Side-chain swaps in a minibinder against methenyltetrahydrofolate cyclohydrolase

The target was methenyltetrahydrofolate cyclohydrolase from Clostridium ljungdahlii.

Target sequence: MCKKDFLNFMEKDTDAFLSLMKAYKMPKKTEEEIKVRKEAIKKGNENAQNIPFEVAKSAYKLYSYIAIAVNYGNKNAISDAGVAASLTETAIEGALLNVKINIQGIKDEVYKKKMTDECSKLLKKSTDKKKEIMEIIEVKLK

Starting binder sequence: SEEEQEREIAEAMRDLDELLEVVSRQARAVNRRIRELLDAIEDGHDHDDEPPSRIPSLRAMSFPLMIIFIVLVILMAILRRL

The two are predicted to dock like this:
């Protein structure tokens, strides 16, 4: 499941990159050429803007592997699993900050609100899951 | 049960090993794509529009991918000792 999500991310990231590369290489000598190129660049940027969000969604699934480490690990492994949980939350938050930066330039207010809400929801899920794991760790360390 | 535990750990180890390869390749690909995109933009440097809006997003993806790689290394290290 998690490998498939990251492979899907790789395919989408590659498609978005190739589209954007093609757009930047379009002719730009006439006013019509500039307009067509600008539109293609705009579309390429729009296609790419969800990629950090998909990385965050895929990273969220790492918590299930962290839970396995917490469930079966000894005291040394448990502290390392806690570090892994904190790093996972950091990766998700960092990727979601990229989403927020990317959408600032978008004029579609409905889309911006939708993405903002999705980021908040995923971040809350991540924070709640990290707290759940840290509570299990606290119990095991008593 | 012990049998359930061993199966769960083995499946996790396989998943994490595959993810480590994928994330490593993706991190290298992101760096290469940044360089290629910069070259394409420099060919159009006379353009007044904002051509580099995508590049900061690509560079910022390097840090989350690097953190994910570190998490995978940590988890593999833990599970190998079980």
């Amino acid at each position: 499941m998690c490998k498939k999500d990251f492979l899907n991310f790789m395919e989408k990231d590659t498609d978005a990159f190739l589209s954007l590369m093609k757009a930047y290489k379009m002719p730009k000598k006439t006013e019509e050429e500039i307009k067509v190129r600008k539109e293609a660049i705009k579309k390429g940027n729009e296609n790419a803007q969800n990629i950090p969000f998909e990385v965050a969604k895929s990273a969220y699934k790492l918590y299930s592997y962290i839970a396995i480490a917490v469930n079966y690990g000894n005291k040394n492994a448990i502290s390392d699993a806690g570090v892994a949980a904190s790093l996972t939350e950091t990766a998700i938050e960092g990727a979601l900050l990229n989403v927020k930066i990317n959408i600032q330039g978008i004029k579609d207010e409905v889309y911006k609100k939708k993405m903002t809400d999705e980021c908040s929801k995923l971040l809350k899920k991540s924070t709640d899951k990290k707290k759940e794991i840290m509570e299990i760790i606290e119990v095991k360390l008593k | 049960s012990e049998e359930e535990q061993e199966r769960e750990i083995a499946e996790a180890m396989r998943d994490l090993d595959e993810l480590l390869e994928v994330v490593s390749r993706q991190a290298r690909a992101v760096n290469r794509r940044i360089r290629e995109l910069l070259d394409a933009i420099e060919d159009g440097h006379d353009h007044d529009d904002e051509p580099p809006s995508r590049i900061p997003s690509l560079r910022a993806m390097s840090f989350p991918l690097m953190i994910i790689f570190i998490v995978l290394v940590i988890l593999m290290a833990i599970l190998r000792r079980l």

All structures and binding outcomes here were computed predictions, and none was measured.

1. I70A, in the binder's second helix, left predicted affinity essentially unchanged. The isoleucine had only grazed target L87, and alanine made no lasting contact. So marginal a contact was apparently dispensable. The starting design remained the parent, the best design so far.

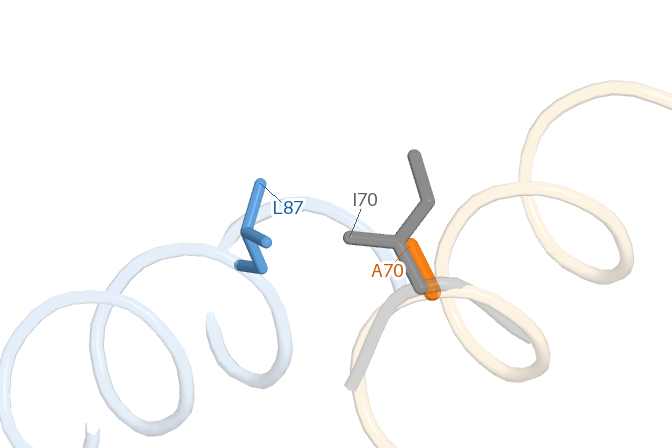
The I70A swap beside target L87, with the old side chain gray, the new one orange and the target blue. Each close-up shows one of several predicted models, with close polar atoms joined by dashes; the discussion ignores those that don't recur across predictions.

2. L19F + P51I was level with the parent by the score. In the first helix, leucine had rested on target C2, K3 and F6, whereas phenylalanine met M1, F6, S58 and L62. The new loop isoleucine reached target Y24, but binder E18 lost its salt bridge to target K3. Gains and losses may have cancelled, and neither swap was kept.

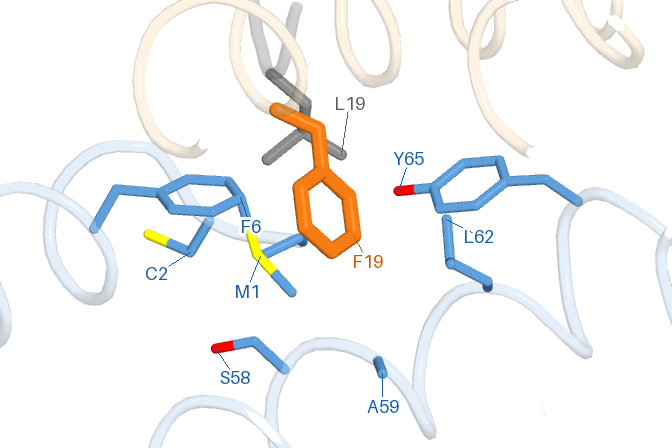
The L19F swap among target M1, C2, F6, S58, L62 and Y65.

3. L75F was predicted to diminish binding sharply and was discarded. In the second helix, the leucine had nestled against target Y65 and I66. With phenylalanine, the binder could not be placed reliably, so there were no new contacts to interpret. The rigid, larger ring plausibly did not fit the space that leucine had filled.

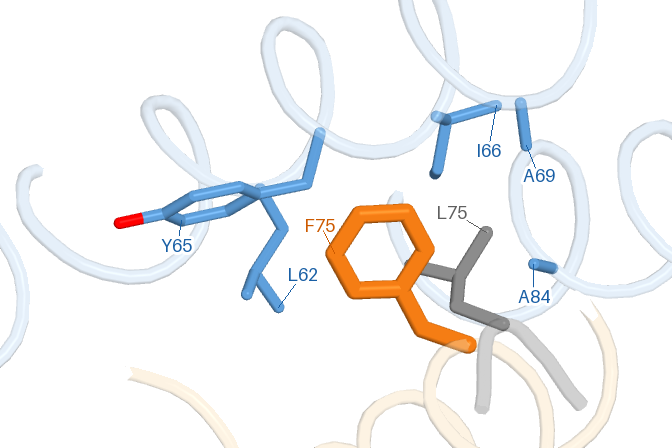
The L75F swap with target L62, Y65, I66, A69 and A84.

4. With P51V, predicted affinity held steady. The loop proline had made no consistent contact, while valine leaned on target Y24 and hydrogen-bonded to it through the backbone. A flexible loop may pay for such contacts by losing freedom of movement. The parent stayed.

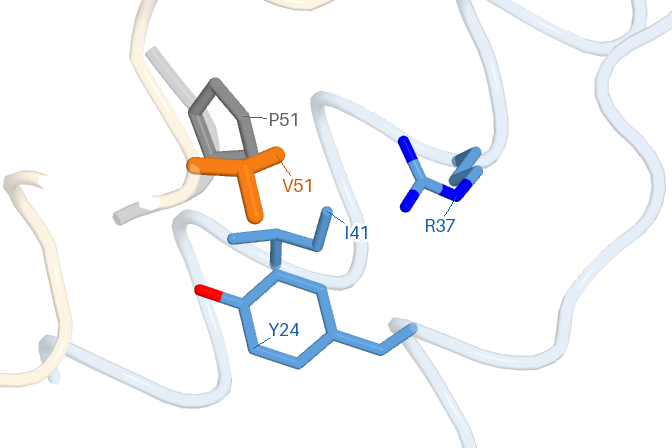
The P51V swap near target Y24, R37 and I41.

5. P51Y also matched the parent by the score and was set aside. Like the proline, tyrosine found no stable partner, although binder D46 gained a salt bridge to target K28. This loop position seemed to tolerate quite different side chains without rewarding them.

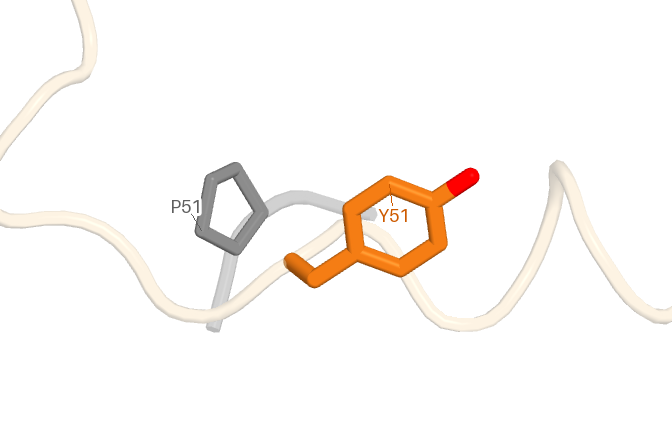
The P51Y swap, with the old binder laid onto the new pose and no target residue near enough to draw.

6. Under L19P + R33F, both in the first helix, predicted affinity fell steeply, and the pair was dropped. Proline kept contact with target F6 and met L7, but left C2 and K3. Phenylalanine lay on target L20, M21 and Y24, giving up the arginine's salt bridge to D13 and hydrogen bond to T14. Proline tends to disrupt helices, so either backbone strain or lost polar pairing could have been responsible.

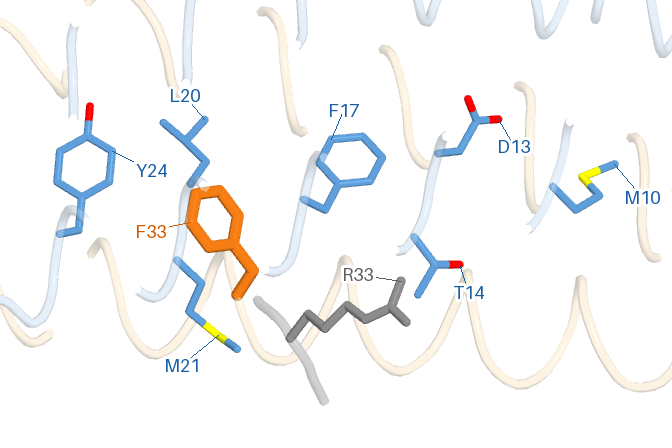
The R33F swap with target D13, T14, F17, L20, M21 and Y24.

7. I70T made no appreciable difference to predicted binding and was not adopted. Threonine brushed target L87 as lightly as isoleucine had. Together with the alanine result, this suggested a peripheral position where neither size nor polarity mattered much.

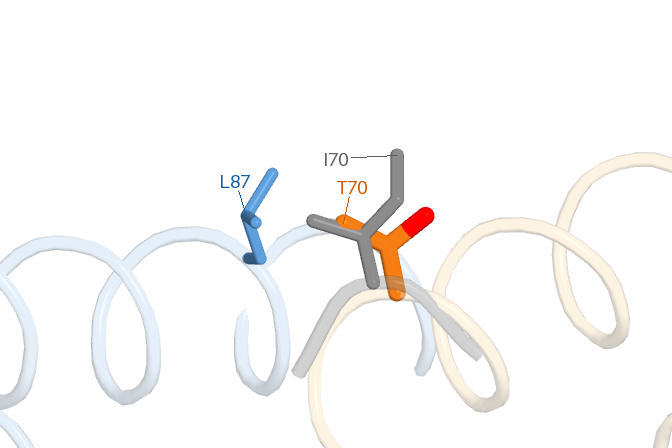
The I70T swap beside target L87.

8. A12G + L19A was inferior by the score, so the parent stood. Both swaps trimmed the first helix. Glycine retained only a trace of alanine's packing on target Y65, and the alanine at 19 held F6 but lost C2 and K3. Reduced nonpolar contact or glycine's weak helix propensity could explain the result, but the swaps were not tested separately.

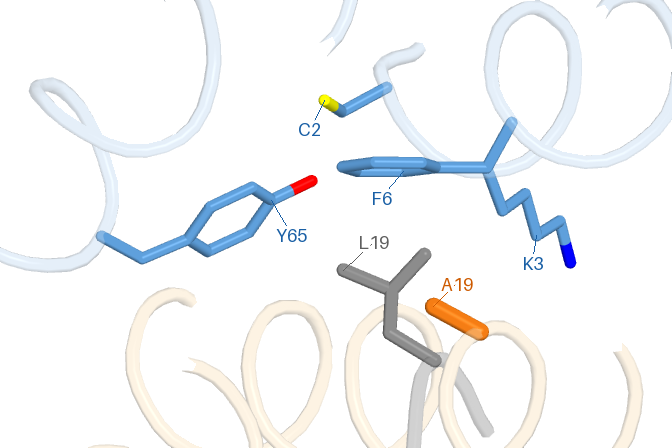
The L19A swap with target C2, K3, F6 and Y65.

9. A60L was predicted to diminish binding and was rejected. This second-helix position kept its backbone hydrogen bond to target N98, and leucine added packing against that residue. A purely nonpolar side chain may have been a poor neighbor for the asparagine amide. Farther away, binder R33 lost its salt bridge to target D13.

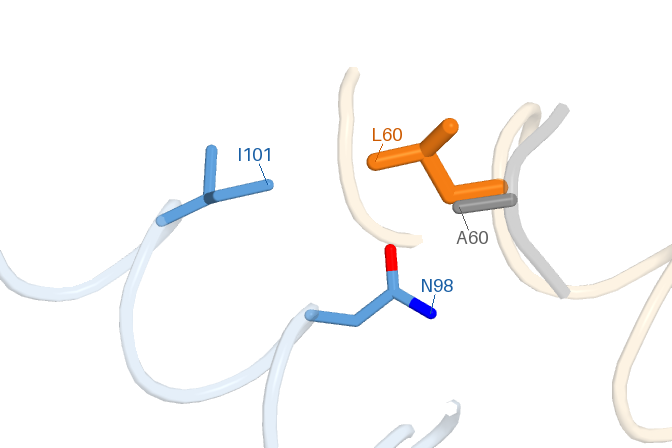
The A60L swap near target N98 and I101.

10. Predicted affinity fell with Q5Y, near the start of the first helix. Glutamine and tyrosine both lay against target Y72, so the ring gained no new partner. Farther along the helix, binder E18 and L19 lost packing on target K3 and C2, while hydrogen bonds appeared elsewhere. These mixed changes offered no clear explanation, and the swap was dropped.

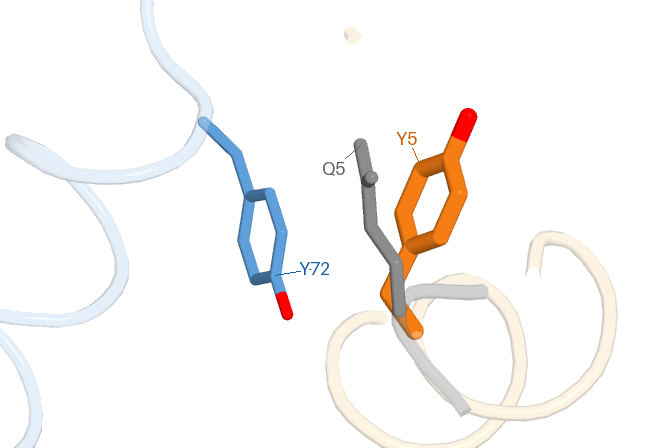
The Q5Y swap against target Y72.

11. L75E was far inferior by the score and was discarded. Glutamate kept none of leucine's steady packing on target Y65 and I66, and the binder shifted its pose. Burying a carboxylate against a nonpolar surface is costly. Taken with L75F, this implied that the site needed both hydrophobicity and a suitable shape.

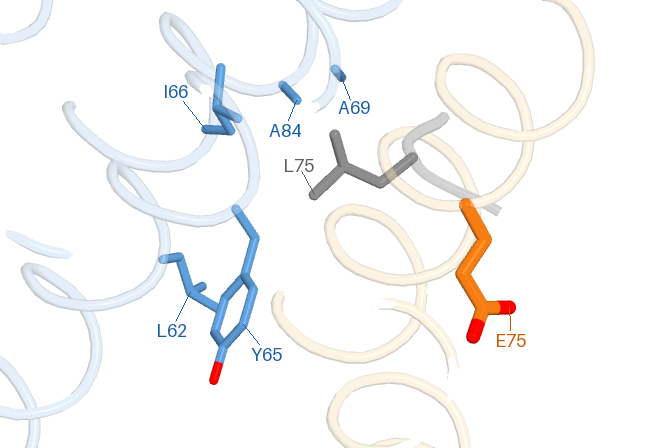
The L75E swap with target L62, Y65, I66, A69 and A84.

12. With L37T, late in the first helix, predicted affinity fell and the parent was retained. Leucine had packed on target Y24, whereas the shorter threonine met F17 and M21. Binder I41 also left Y24, and binder R33 lost its polar bonds to target D13 and T14. The swap may have unsettled the way this end of the helix was seated.

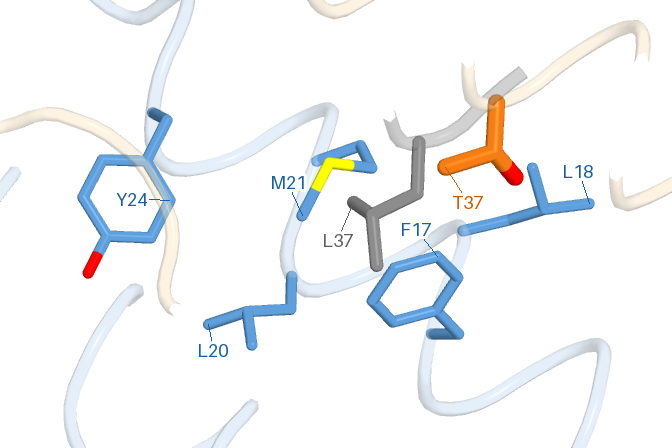
The L37T swap with target F17, L20, M21 and Y24.

13. P64V was predicted to boost binding, and this candidate became the parent. In the second helix, proline had packed only on target A95, while valine covered A91, G94 and A95. Those small residues leave a shallow surface that probably suited a compact nonpolar group. Valine also restored the backbone NH that proline lacks, which may have steadied the helix.

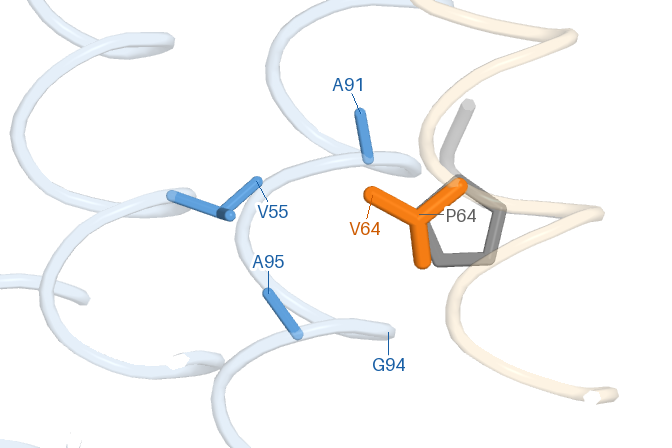
The P64V swap with target V55, A91, G94 and A95.

14. A12M was inferior to the new parent by the score and was not kept. Methionine extended alanine's contact with target Y65 to I68, but binder E8 lost its own packing on I68, and binder R54 lost its salt bridge to target D13. The longer side chain may have crowded a spot where the first helix already sat close to the target.

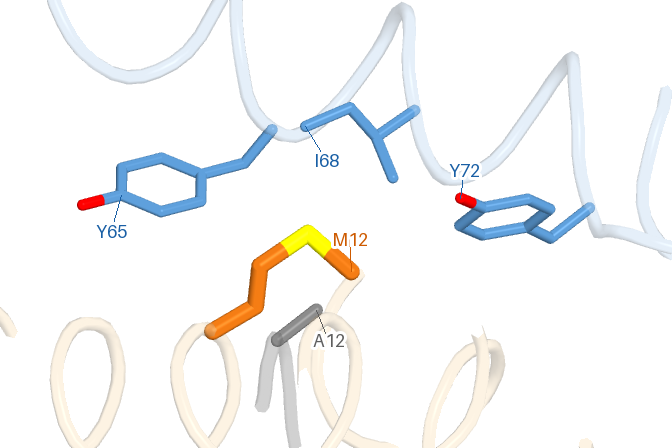
The A12M swap with target Y65, I68 and Y72.

15. L37Y + L58I was predicted to diminish binding, leaving the parent in place. Both leucines had touched the target only lightly in this parent. Tyrosine settled on target M21 and Y24, and the second-helix isoleucine on F17, but the salt bridge from binder R54 to target D13 disappeared. The extra packing evidently did not pay, though neither swap could be singled out.

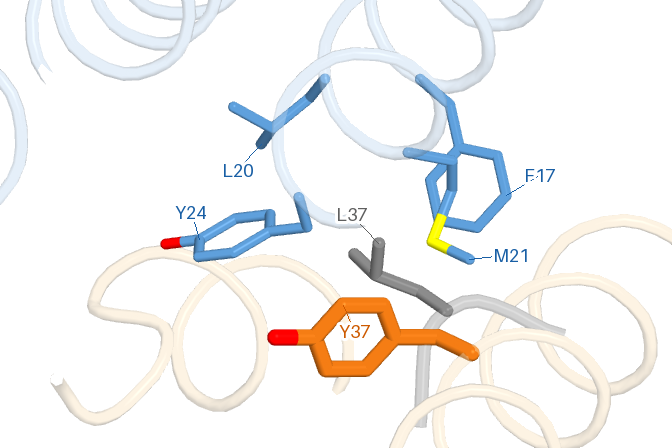
The L37Y swap with target F17, L20, M21 and Y24.

16. E50L left predicted affinity about where it was and was not adopted. The loop glutamate had no regular partner, and leucine merely skimmed target Y24. Neighboring loop residues gained contacts while binder R54 again lost its salt bridge to target D13, so that loss did not always bring a lower prediction.

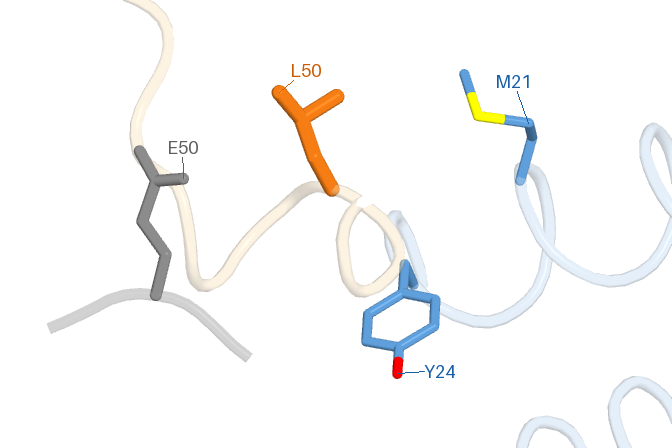
The E50L swap near target M21 and Y24, with the old binder laid onto the new pose.

17. Predicted affinity rose with V22N + A60R, and this candidate became the parent. In the first helix, valine had packed on target F6, whereas asparagine lay against L7 and hydrogen-bonded to its backbone, as binder Q26 now did too. At 60, alanine had scarcely reached target N98, but arginine hydrogen-bonded to it and packed on N98 and I101. Unlike the earlier leucine, arginine offered a polar tip as well as a nonpolar stem. Either swap, or both, could have supplied the gain.

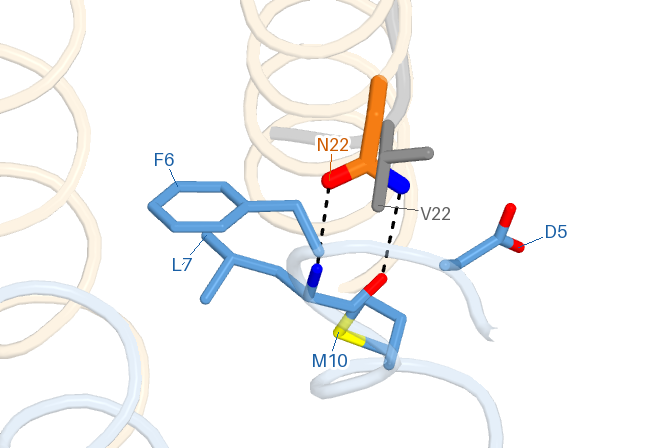
The V22N swap with target D5, F6, L7 and M10.

18. D15E + A40E, both in the first helix, was on a par with the parent by the score and was not kept. Glutamate at 15 preserved aspartate's hydrogen bond and packing with target Y65, suggesting that either acid could serve. Position 40 had no persistent contact before or after.

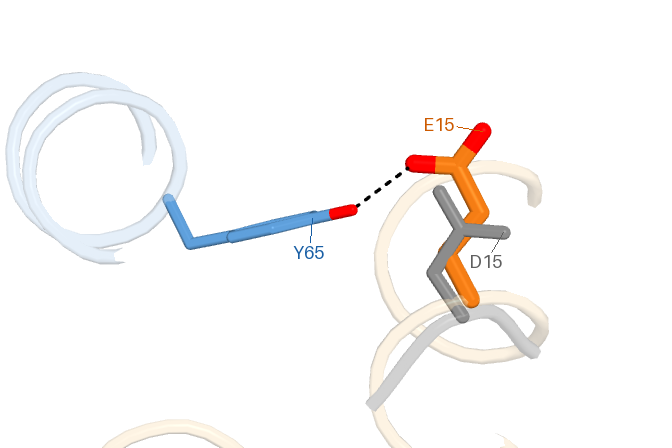
The D15E swap beside target Y65.

The best design overall was candidate 17, which carried V22N + A60R + P64V and was superior to the starting design by the score.

Its sequence: SEEEQEREIAEAMRDLDELLENVSRQARAVNRRIRELLDAIEDGHDHDDEPPSRIPSLRRMSFVLMIIFIVLVILMAILRRL

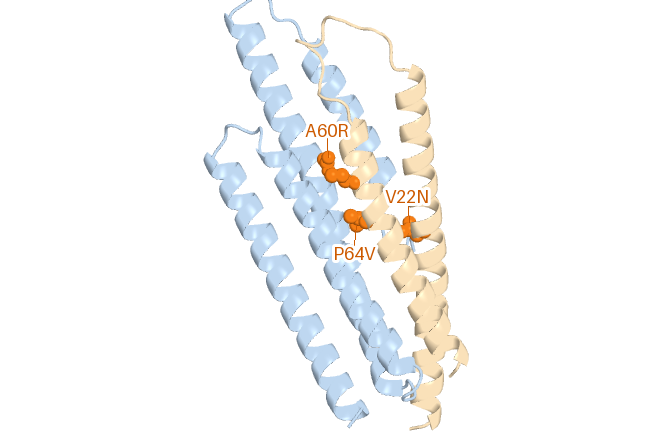
The whole final complex, with the target pale blue, the binder pale orange and the side chains that differ from the start as orange spheres.

For this target, the predictions favored a second helix with well-fitted aliphatic side chains. Binder V64 covered target A91, G94 and A95, while binder M61, I67, V71 and I78 continued the nonpolar strip. Binder L75, on target Y65 and I66, was especially sensitive, accepting neither an aromatic ring nor an acid. Along the first helix, the predictions favored keeping alanine at 12 and an acid at 15, both against target Y65, with a sizeable hydrophobic residue at 19 against target F6.

Around that core, they favored hydrogen bonding from binder N22 to the backbone of target L7 and from binder R60 to target N98, although these swaps were only assessed together. Binder positions 50, 51 and 70 offered little predicted gain. The swaps to avoid were tyrosine at 5, methionine at 12, threonine at 37 and leucine at 60, and probably proline or glycine within the first helix. Additional contacts alone did not reliably raise predicted affinity.